# A nanobody against the chi subunit of DNA polymerase III

The nanobody covered a patch of helices and loops on the DNA polymerase III chi subunit from Cellvibrionales, where prolines and other nonpolar residues lay among charged side chains.

Target sequence: MTKIDFLSSNESDHEARLRLACRVAQKALRSGADVFIACADDTQQAQLSPLLWSFEPESFLPHRALHEDTPAPITLGTAADCGEHHDLLINLCAEVPQYFSRFERLFELVVQVPEVLASTRANWSYYKSRGYPLDFKTI

Starting nanobody: QVQLQESGGGLVQAGGSLRLSCAASGSIVSSSPITWYRQAPGKQREWVATMAIDGRLWYASSVEGRFTLSRDNAKNTVYLQMNSLKPEDTAVYYCNLWDETGGYWGQGTQVTVSS

The two are predicted to dock like this:
Amino acid sequence: MTKIDFLSSNESDHEARLRLACRVAQKALRSGADVFIACADDTQQAQLSPLLWSFEPESFLPHRALHEDTPAPITLGTAADCGEHHDLLINLCAEVPQYFSRFERLFELVVQVPEVLASTRANWSYYKSRGYPLDFKTI
Amino acid sequence: QVQLQESGGGLVQAGGSLRLSCAASGSIVSSSPITWYRQAPGKQREWVATMAIDGRLWYASSVEGRFTLSRDNAKNTVYLQMNSLKPEDTAVYYCNLWDETGGYWGQGTQVTVSS
Repeated sequence: MTKIDFLSSNESDHEARLRLACRVAQKALRSGADVFIACADDTQQAQLSPLLWSFEPESFLPHRALHEDTPAPITLGTAADCGEHHDLLINLCAEVPQYFSRFERLFELVVQVPEVLASTRANWSYYKSRGYPLDFKTI
Repeated sequence: QVQLQESGGGLVQAGGSLRLSCAASGSIVSSSPITWYRQAPGKQREWVATMAIDGRLWYASSVEGRFTLSRDNAKNTVYLQMNSLKPEDTAVYYCNLWDETGGYWGQGTQVTVSS
């Protein structure tokens, strides 16, 4: 059953949420996980890709878009299609991706932006009503 | 505390082979993902290959089928076997390892592939 973690930051901008996604992906890669990041749209994906490479000096996180020629340990995709991935999902979409239960673990990332607070609260209620194990940490 | 030393680079003709080594102080190789990067003069550093802790492998499309990443936990050493080398593979090659205290890099080893 998918284990769901909510990570909450006191920062109040969307870029901070993208940096938090990079830190989660980095930590997951260090533990050997195959990471899939569900981006809200193409604009967010285009913003996230260079951040994975440079959000810290020497971060250089290897990544590819879904369906590129060669897979990488971090894959960027959308809520529509997760390909063959099933290890770790980082959700940046407002809604829960329909494929979420294929994954062993899911991260919801919370920042103090009204629309993110609203969508992640709705997603919390969704998971809880279906009996998924939830964990919440303020960082 | 962890020190990395890359070796095995050199000058080789196109089509040739080299095996790079990355020796680590301490027993980090068995407990860290392993990544190789390379950097050609005047270019950005680029990803080459990654081995997860469990041995799962990923390769950049430019090297897939030609390069093989492996490790020897007893010797605390990582290897990058490079076959069918091309002039475009000319670069300084770096290994990167990570533990709970941070990431570690070596000084790099030069690979030069002549046409």

All structures and outcomes were computed predictions, not measurements. Numbering is sequential along each chain and follows no antibody scheme.

Initially, nanobody Pro33 (CDR1) and Trp98 (CDR3) rested against chi's helical Arg30. Framework residues Tyr37, Arg45 and Trp105 gathered around chi's Phe60, while Trp47 and CDR2 covered the target loop bearing Pro73. Each step modified the parent sequence, meaning the best design so far.

## Step 1: Phenylalanine in place of Trp58, glycine in place of Trp98

Against chi, the Phe58/Gly98 variant was predicted to perform far worse than the parent sequence. Trp58 in CDR2 had covered target Pro71, Ala72 and Pro73 and hydrogen-bonded to the Ala72 backbone, while Trp98 had lain against target Gln26 and Arg30. The variant could not be placed reliably. Phenylalanine lacks the indole NH and glycine has no side chain, so either loss could have mattered.

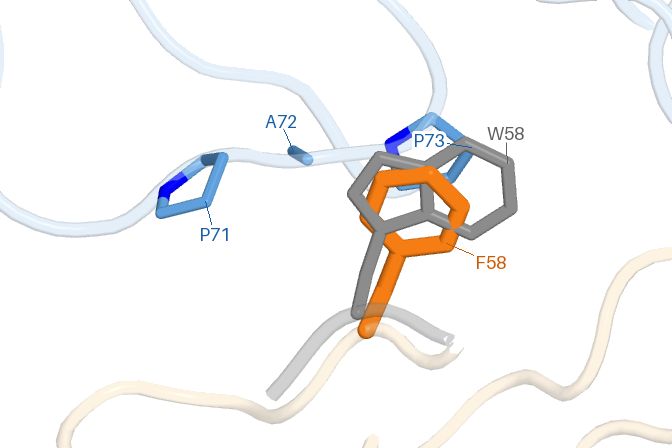
Phenylalanine in place of Trp58 near target Pro71, Ala72 and Pro73, with the old side chain gray, the new one orange and target residues blue. Each close-up shows one of several predicted models, with close polar atoms joined by dashes; the description keeps to bonds found in a majority of the models.

## Step 2: Tyrosine in place of Thr50, aspartate in place of Trp98

Variant Tyr50/Asp98 behaved in the model as a binder roughly equivalent to the parent sequence, which was retained. In CDR2, Tyr50 kept threonine's contact with target Pro73 and reached Pro62, although nanobody Trp47 lost Pro73. Asp98 exchanged aromatic packing for a salt bridge to target Arg30. Gains and losses may have cancelled.

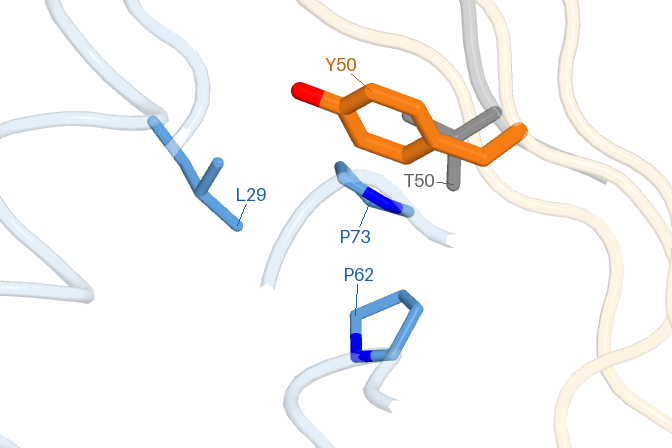
Tyrosine in place of Thr50, with target Leu29, Pro62 and Pro73.

## Step 3: Valine in place of Pro33, aspartate in place of Trp98

With Val33 and Asp98, predicted affinity moved downward. Both original residues had leaned on target Arg30, and no dependable pose emerged without them. Since Asp98 had been tolerated alongside Tyr50, either valine was unfavorable or aspartate needed that partner.

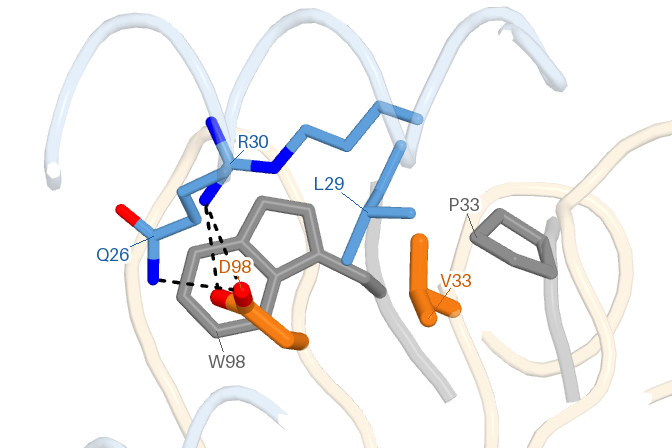
Aspartate in place of Trp98 and valine in place of Pro33, with target Gln26, Leu29 and Arg30.

## Step 4: Glutamate in place of Ser31, leucine in place of Pro33

The Glu31/Leu33 pair was predicted to leave the nanobody better able to bind chi. Ser31 had made no stable contact, whereas Glu31 hydrogen-bonded through its backbone to target Arg30. Leu33 reached target Leu29 as well as Arg30, plausibly because its longer nonpolar side chain suited the helix surface. Nearby, nanobody Ile53 gained a backbone hydrogen bond with chi's Arg30, and Trp58 met chi's Leu29 and Gly32, although framework contacts with chi's Trp53 disappeared. Both mutations were carried forward, their separate contributions unknown.

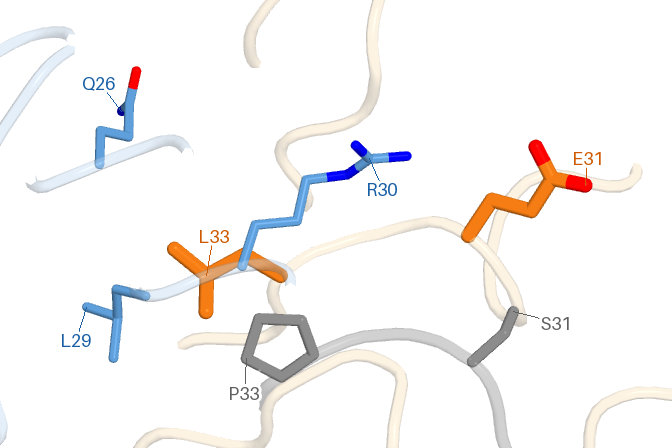
Leucine in place of Pro33 and glutamate in place of Ser31, with target Gln26, Leu29 and Arg30.

## Step 5: Glutamate in place of Asp99

Against chi, the Glu99 variant was computed to perform better than the parent sequence. Either acid at this CDR3 position only grazed target Arg30, so direct contact did not explain the gain. The loop may have settled differently: Trp98 left target Glu58 for Lys27 and Arg30, and nanobody Asn96 bonded to the Glu58 backbone as Trp105 lost a hydrogen bond to that residue. Glu99 was kept.

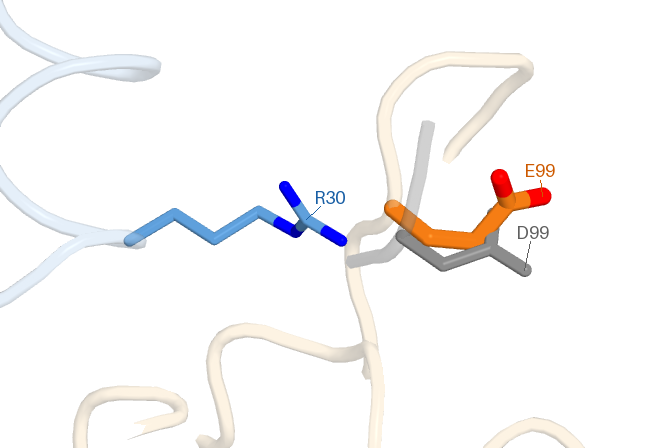
Glutamate in place of Asp99, with target Arg30.

## Step 6: Aspartate in place of Leu33, valine in place of Tyr59

Variant Asp33/Val59 was modelled as a severely compromised binder. Leu33 had packed against target Leu29 and Arg30, whereas Tyr59 in CDR2 had merely brushed target Pro71. No reliable complex was obtained. A carboxylate at a nonpolar contact was a plausible cause, but Val59 could not be excluded.

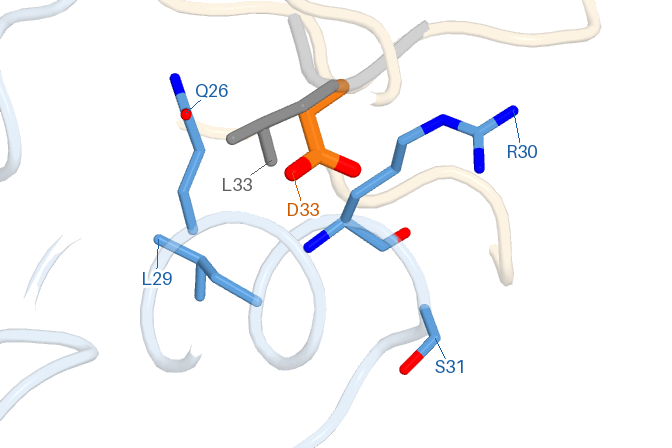
Aspartate in place of Leu33, overlaid on the earlier design's pose, with target Gln26, Leu29, Arg30 and Ser31.

## Step 7: Valine in place of Glu31, alanine in place of Gly103

With Val31 and Ala103, computed affinity moved sharply downward. In the parent sequence, Glu31 had held target Arg30 by both a salt bridge and a backbone hydrogen bond, and Gly103 in CDR3 had skimmed target Glu58. Neither replacement made a lasting contact. The nanobody shifted, and its Leu33 and Ile53 lost their hold on Arg30, suggesting that these interactions depended on one another.

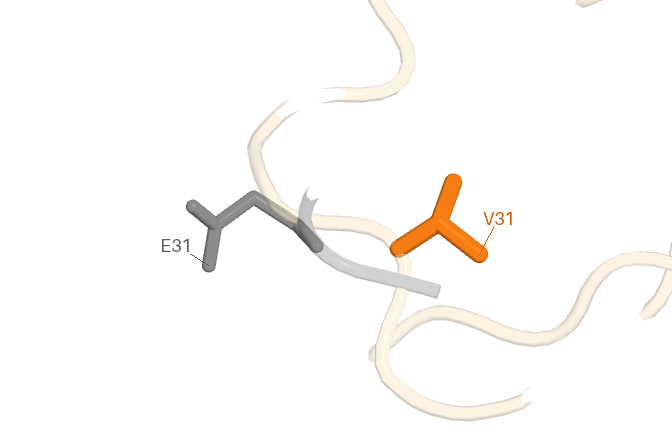
Valine in place of Glu31, with the old binder overlaid on the new pose and no target residue close enough to draw.

## Step 8: Asparagine in place of Asp54, histidine in place of Gly103

The Asn54/His103 pair was predicted to leave the nanobody better able to bind. In CDR2, Asn54 stayed at the fringe of target Ser31 and Gly32, like the aspartate before it. His103 supplied a ring that rested on target Ser59. Meanwhile, Trp98 exchanged target Lys27 and Arg30 for Phe55, Ser59 and Leu61, and nanobody Asn96 lost its hydrogen bond. A more nonpolar seat for the indole may have helped, though neither mutation was tested alone. Both joined the parent sequence.

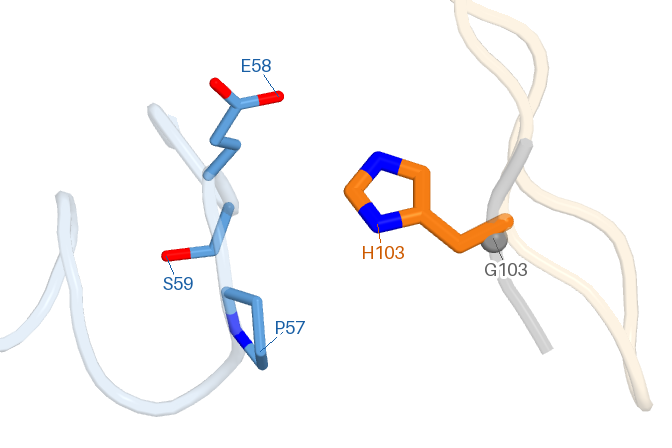
Histidine in place of Gly103, with target Pro57, Glu58 and Ser59.

## Step 9: Proline in place of Ile28, aspartate in place of Glu99

Against chi, the Pro28/Asp99 variant was predicted to perform worse than the parent sequence. Position 28 in CDR1 made no stable contact either way, and position 99 remained marginal to target Arg30. His103 gained contact with chi's Glu58, but Trp98 lost chi's Leu61 and Ile53 lost chi's Ser31. The result agreed with the earlier preference for Glu99, although proline might also have strained CDR1.

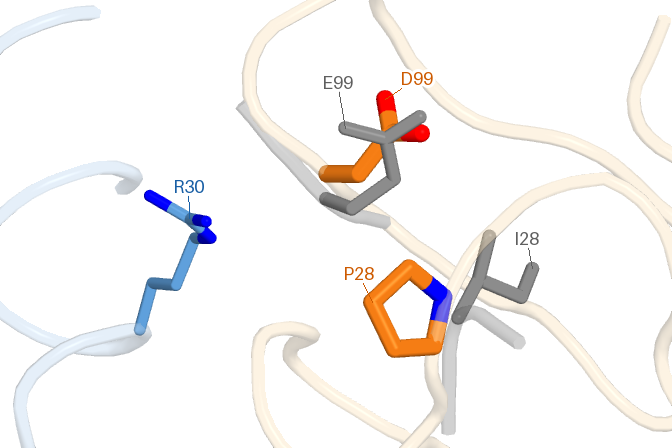
Aspartate in place of Glu99 and proline in place of Ile28, with target Arg30.

## Step 10: Tyrosine in place of Leu33, leucine in place of Tyr59

Variant Tyr33/Leu59 behaved in the model as a badly compromised binder. Its placement was too uncertain to assign contacts. Replacing the leucine against target Leu29 and Arg30 with a bulky ring seemed more consequential than altering a glancing contact with target Pro71, but this step could not separate the two.

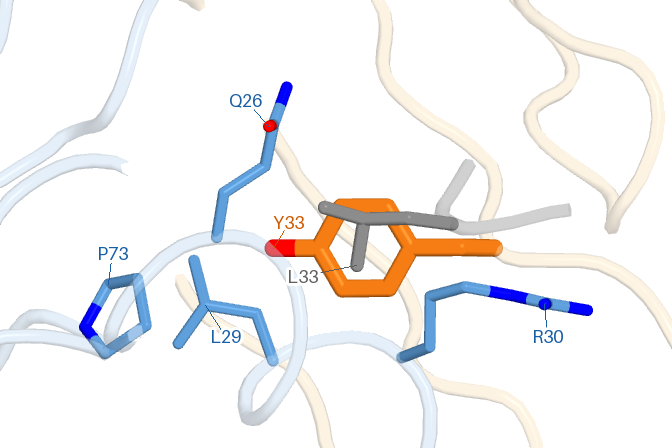
Tyrosine in place of Leu33, with target Gln26, Leu29, Arg30 and Pro73.

## Step 11: Tyrosine in place of Ala52

With Tyr52, predicted affinity fell steeply. The CDR2 alanine had lightly touched the target stretch from Leu29 to Gly32, and the variant found no convincing pose. There was probably room for a methyl group but not a phenol ring: sparse contact need not mean spare space.

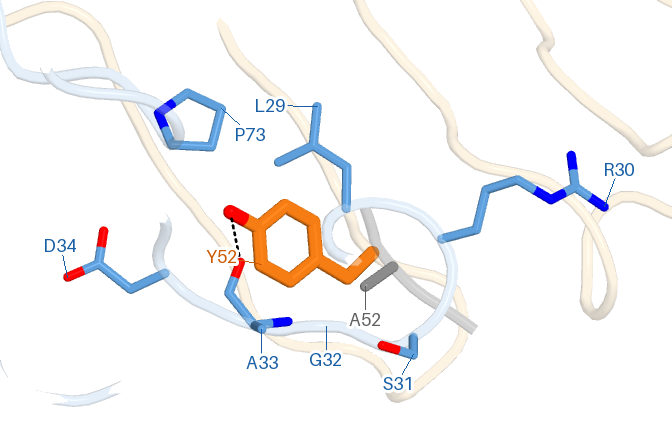
Tyrosine in place of Ala52, with target Leu29 through Asp34 and Pro73.

## Step 12: Arginine in place of Trp58, glycine in place of His103

The Arg58/Gly103 pair was computed to leave the nanobody far less able to bind. Arg58 formed a salt bridge with target Asp34 but gave up tryptophan's packing against Leu29, Gly32 and Pro73. Gly103 lost the contact with target Ser59, and Trp98 withdrew from target Phe55, Ser59 and Leu61 toward Arg30. New charge pairs, including nanobody Glu31 with Arg30, apparently could not repay the lost packing.

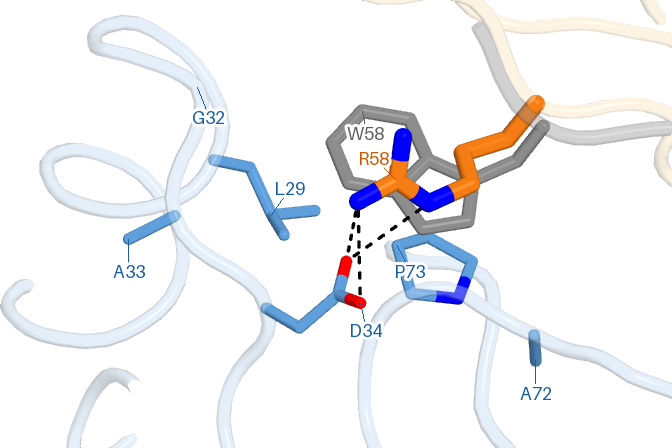
Arginine in place of Trp58, with target Leu29, Gly32, Asp34 and Pro73.

## Step 13: Phenylalanine in place of Trp98

Against chi, the Phe98 variant was predicted to perform worse than the parent sequence. Tryptophan had spanned target Gln26, Phe55, Glu56, Ser59 and Leu61. Phenylalanine retained only Gln26 of these, adding packing and a backbone hydrogen bond to target Arg30. This single mutation suggested that the smaller ring could not fill the same site.

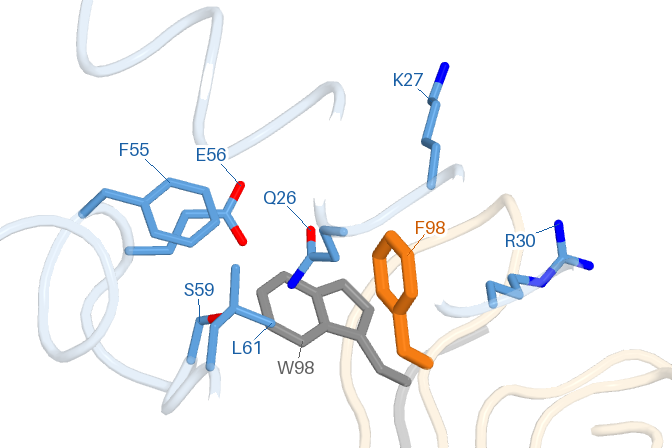
Phenylalanine in place of Trp98, with target Gln26, Arg30, Phe55, Glu56, Ser59 and Leu61.

## Step 14: Tyrosine in place of Leu33

Variant Tyr33 was modelled as a greatly compromised binder. Tyrosine still lay against target Leu29 and Arg30, but its neighbors suffered: Glu31 lost its backbone bond to chi's Arg30, Ile53 lost chi's Ser31, and Trp58 lost chi's Leu29. The ring probably crowded them. Tyr33 was thus sufficient for a large predicted loss without any mutation at position 59.

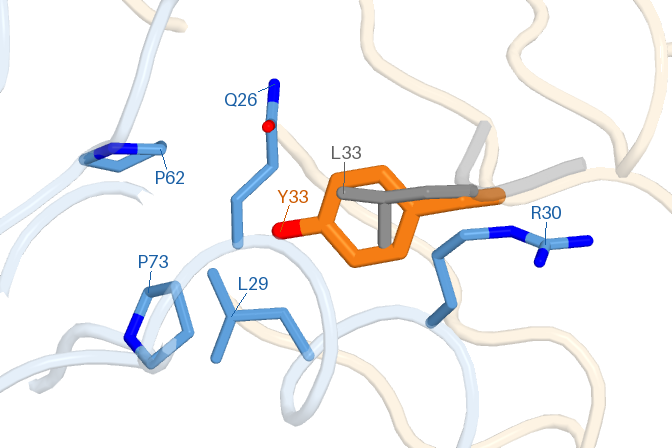
Tyrosine in place of Leu33, with target Gln26, Leu29, Arg30, Pro62 and Pro73.

## Step 15: Glutamate in place of Trp98, glycine in place of His103

With Glu98 and Gly103, modelled affinity dropped sharply. Glu98 hydrogen-bonded to target Gln26, Ser59 and the Phe60 backbone, but kept tryptophan's packing only at Ser59. Gly103 gave up histidine's contact with that serine. Polar bonds must offset the cost of shedding water, and these probably made poor substitutes for the two rings.

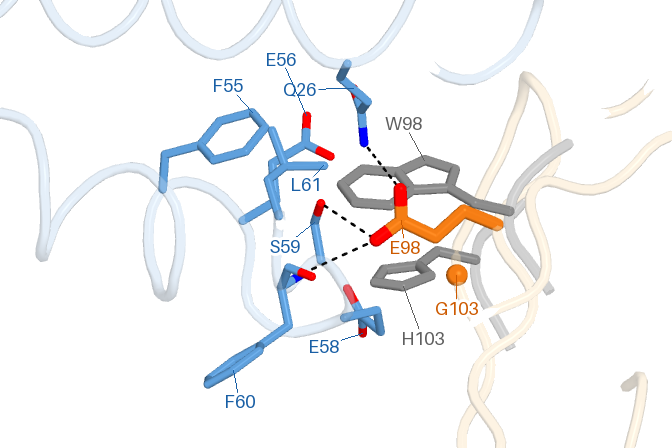
Glutamate in place of Trp98 and glycine in place of His103, with target Gln26, Phe55, Ser59, Phe60 and Leu61.

## Step 16: Valine in place of Leu33, methionine in place of Tyr59

The Val33/Met59 pair was predicted to leave the nanobody much less able to bind. Val33 touched target Arg30 but no longer Leu29, while Met59, like tyrosine, scarcely met target Pro71. Nanobody Glu31, Ile53 and Trp58 lost the same contacts as in step 14. Valine was plausibly too short, though its effect was not isolated.

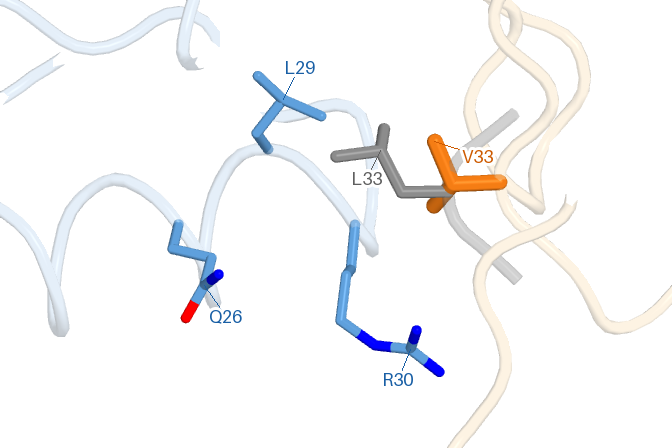
Valine in place of Leu33, with target Gln26, Leu29 and Arg30.

## The resulting design

The best design was that of step 8, which carried Glu31, Leu33, Asn54, Glu99 and His103. Its interface was modelled with confidence, and its predicted binding far surpassed that of the start.

Final nanobody: QVQLQESGGGLVQAGGSLRLSCAASGSIVSESLITWYRQAPGKQREWVATMAINGRLWYASSVEGRFTLSRDNAKNTVYLQMNSLKPEDTAVYYCNLWEETGHYWGQGTQVTVSS

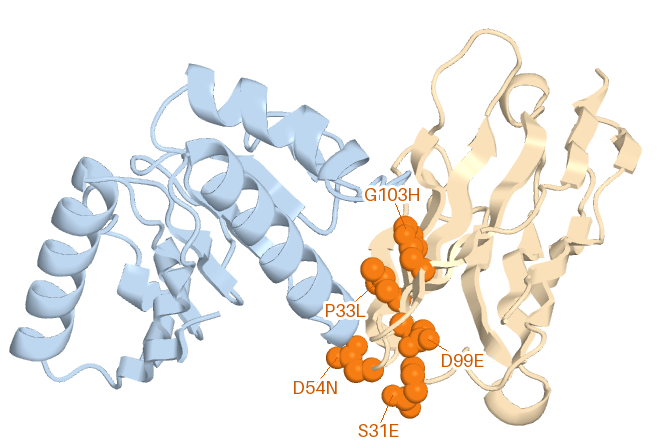
The final complex, with the target pale blue, the binder pale orange and side chains that differ from the start as orange spheres.

## What chi asked of a binder

At chi's Leu29 and Arg30, the predictions favored a medium-sized nonpolar side chain, leucine, at nanobody position 33, supported by backbone hydrogen bonds from Glu31 and Ile53 and a small residue at 52. They favored tryptophan at 58, over target Leu29, Gly32 and Pro73, and at 98, against target Gln26, Phe55 and Leu61. Glutamate was preferred to aspartate at 99, and His103, on target Ser59, was favored together with Asn54. Framework Tyr37, Arg45 and Trp105 around chi's Phe60, and Trp47 on its prolines, also carried the interface but were never varied.

The predictions argued against bulky rings at 33 or 52 and a smaller ring at 98. Less directly, paired mutations cautioned against short or charged residues at 33, and against trading broad aromatic packing for salt bridges or hydrogen bonds, which at best broke even.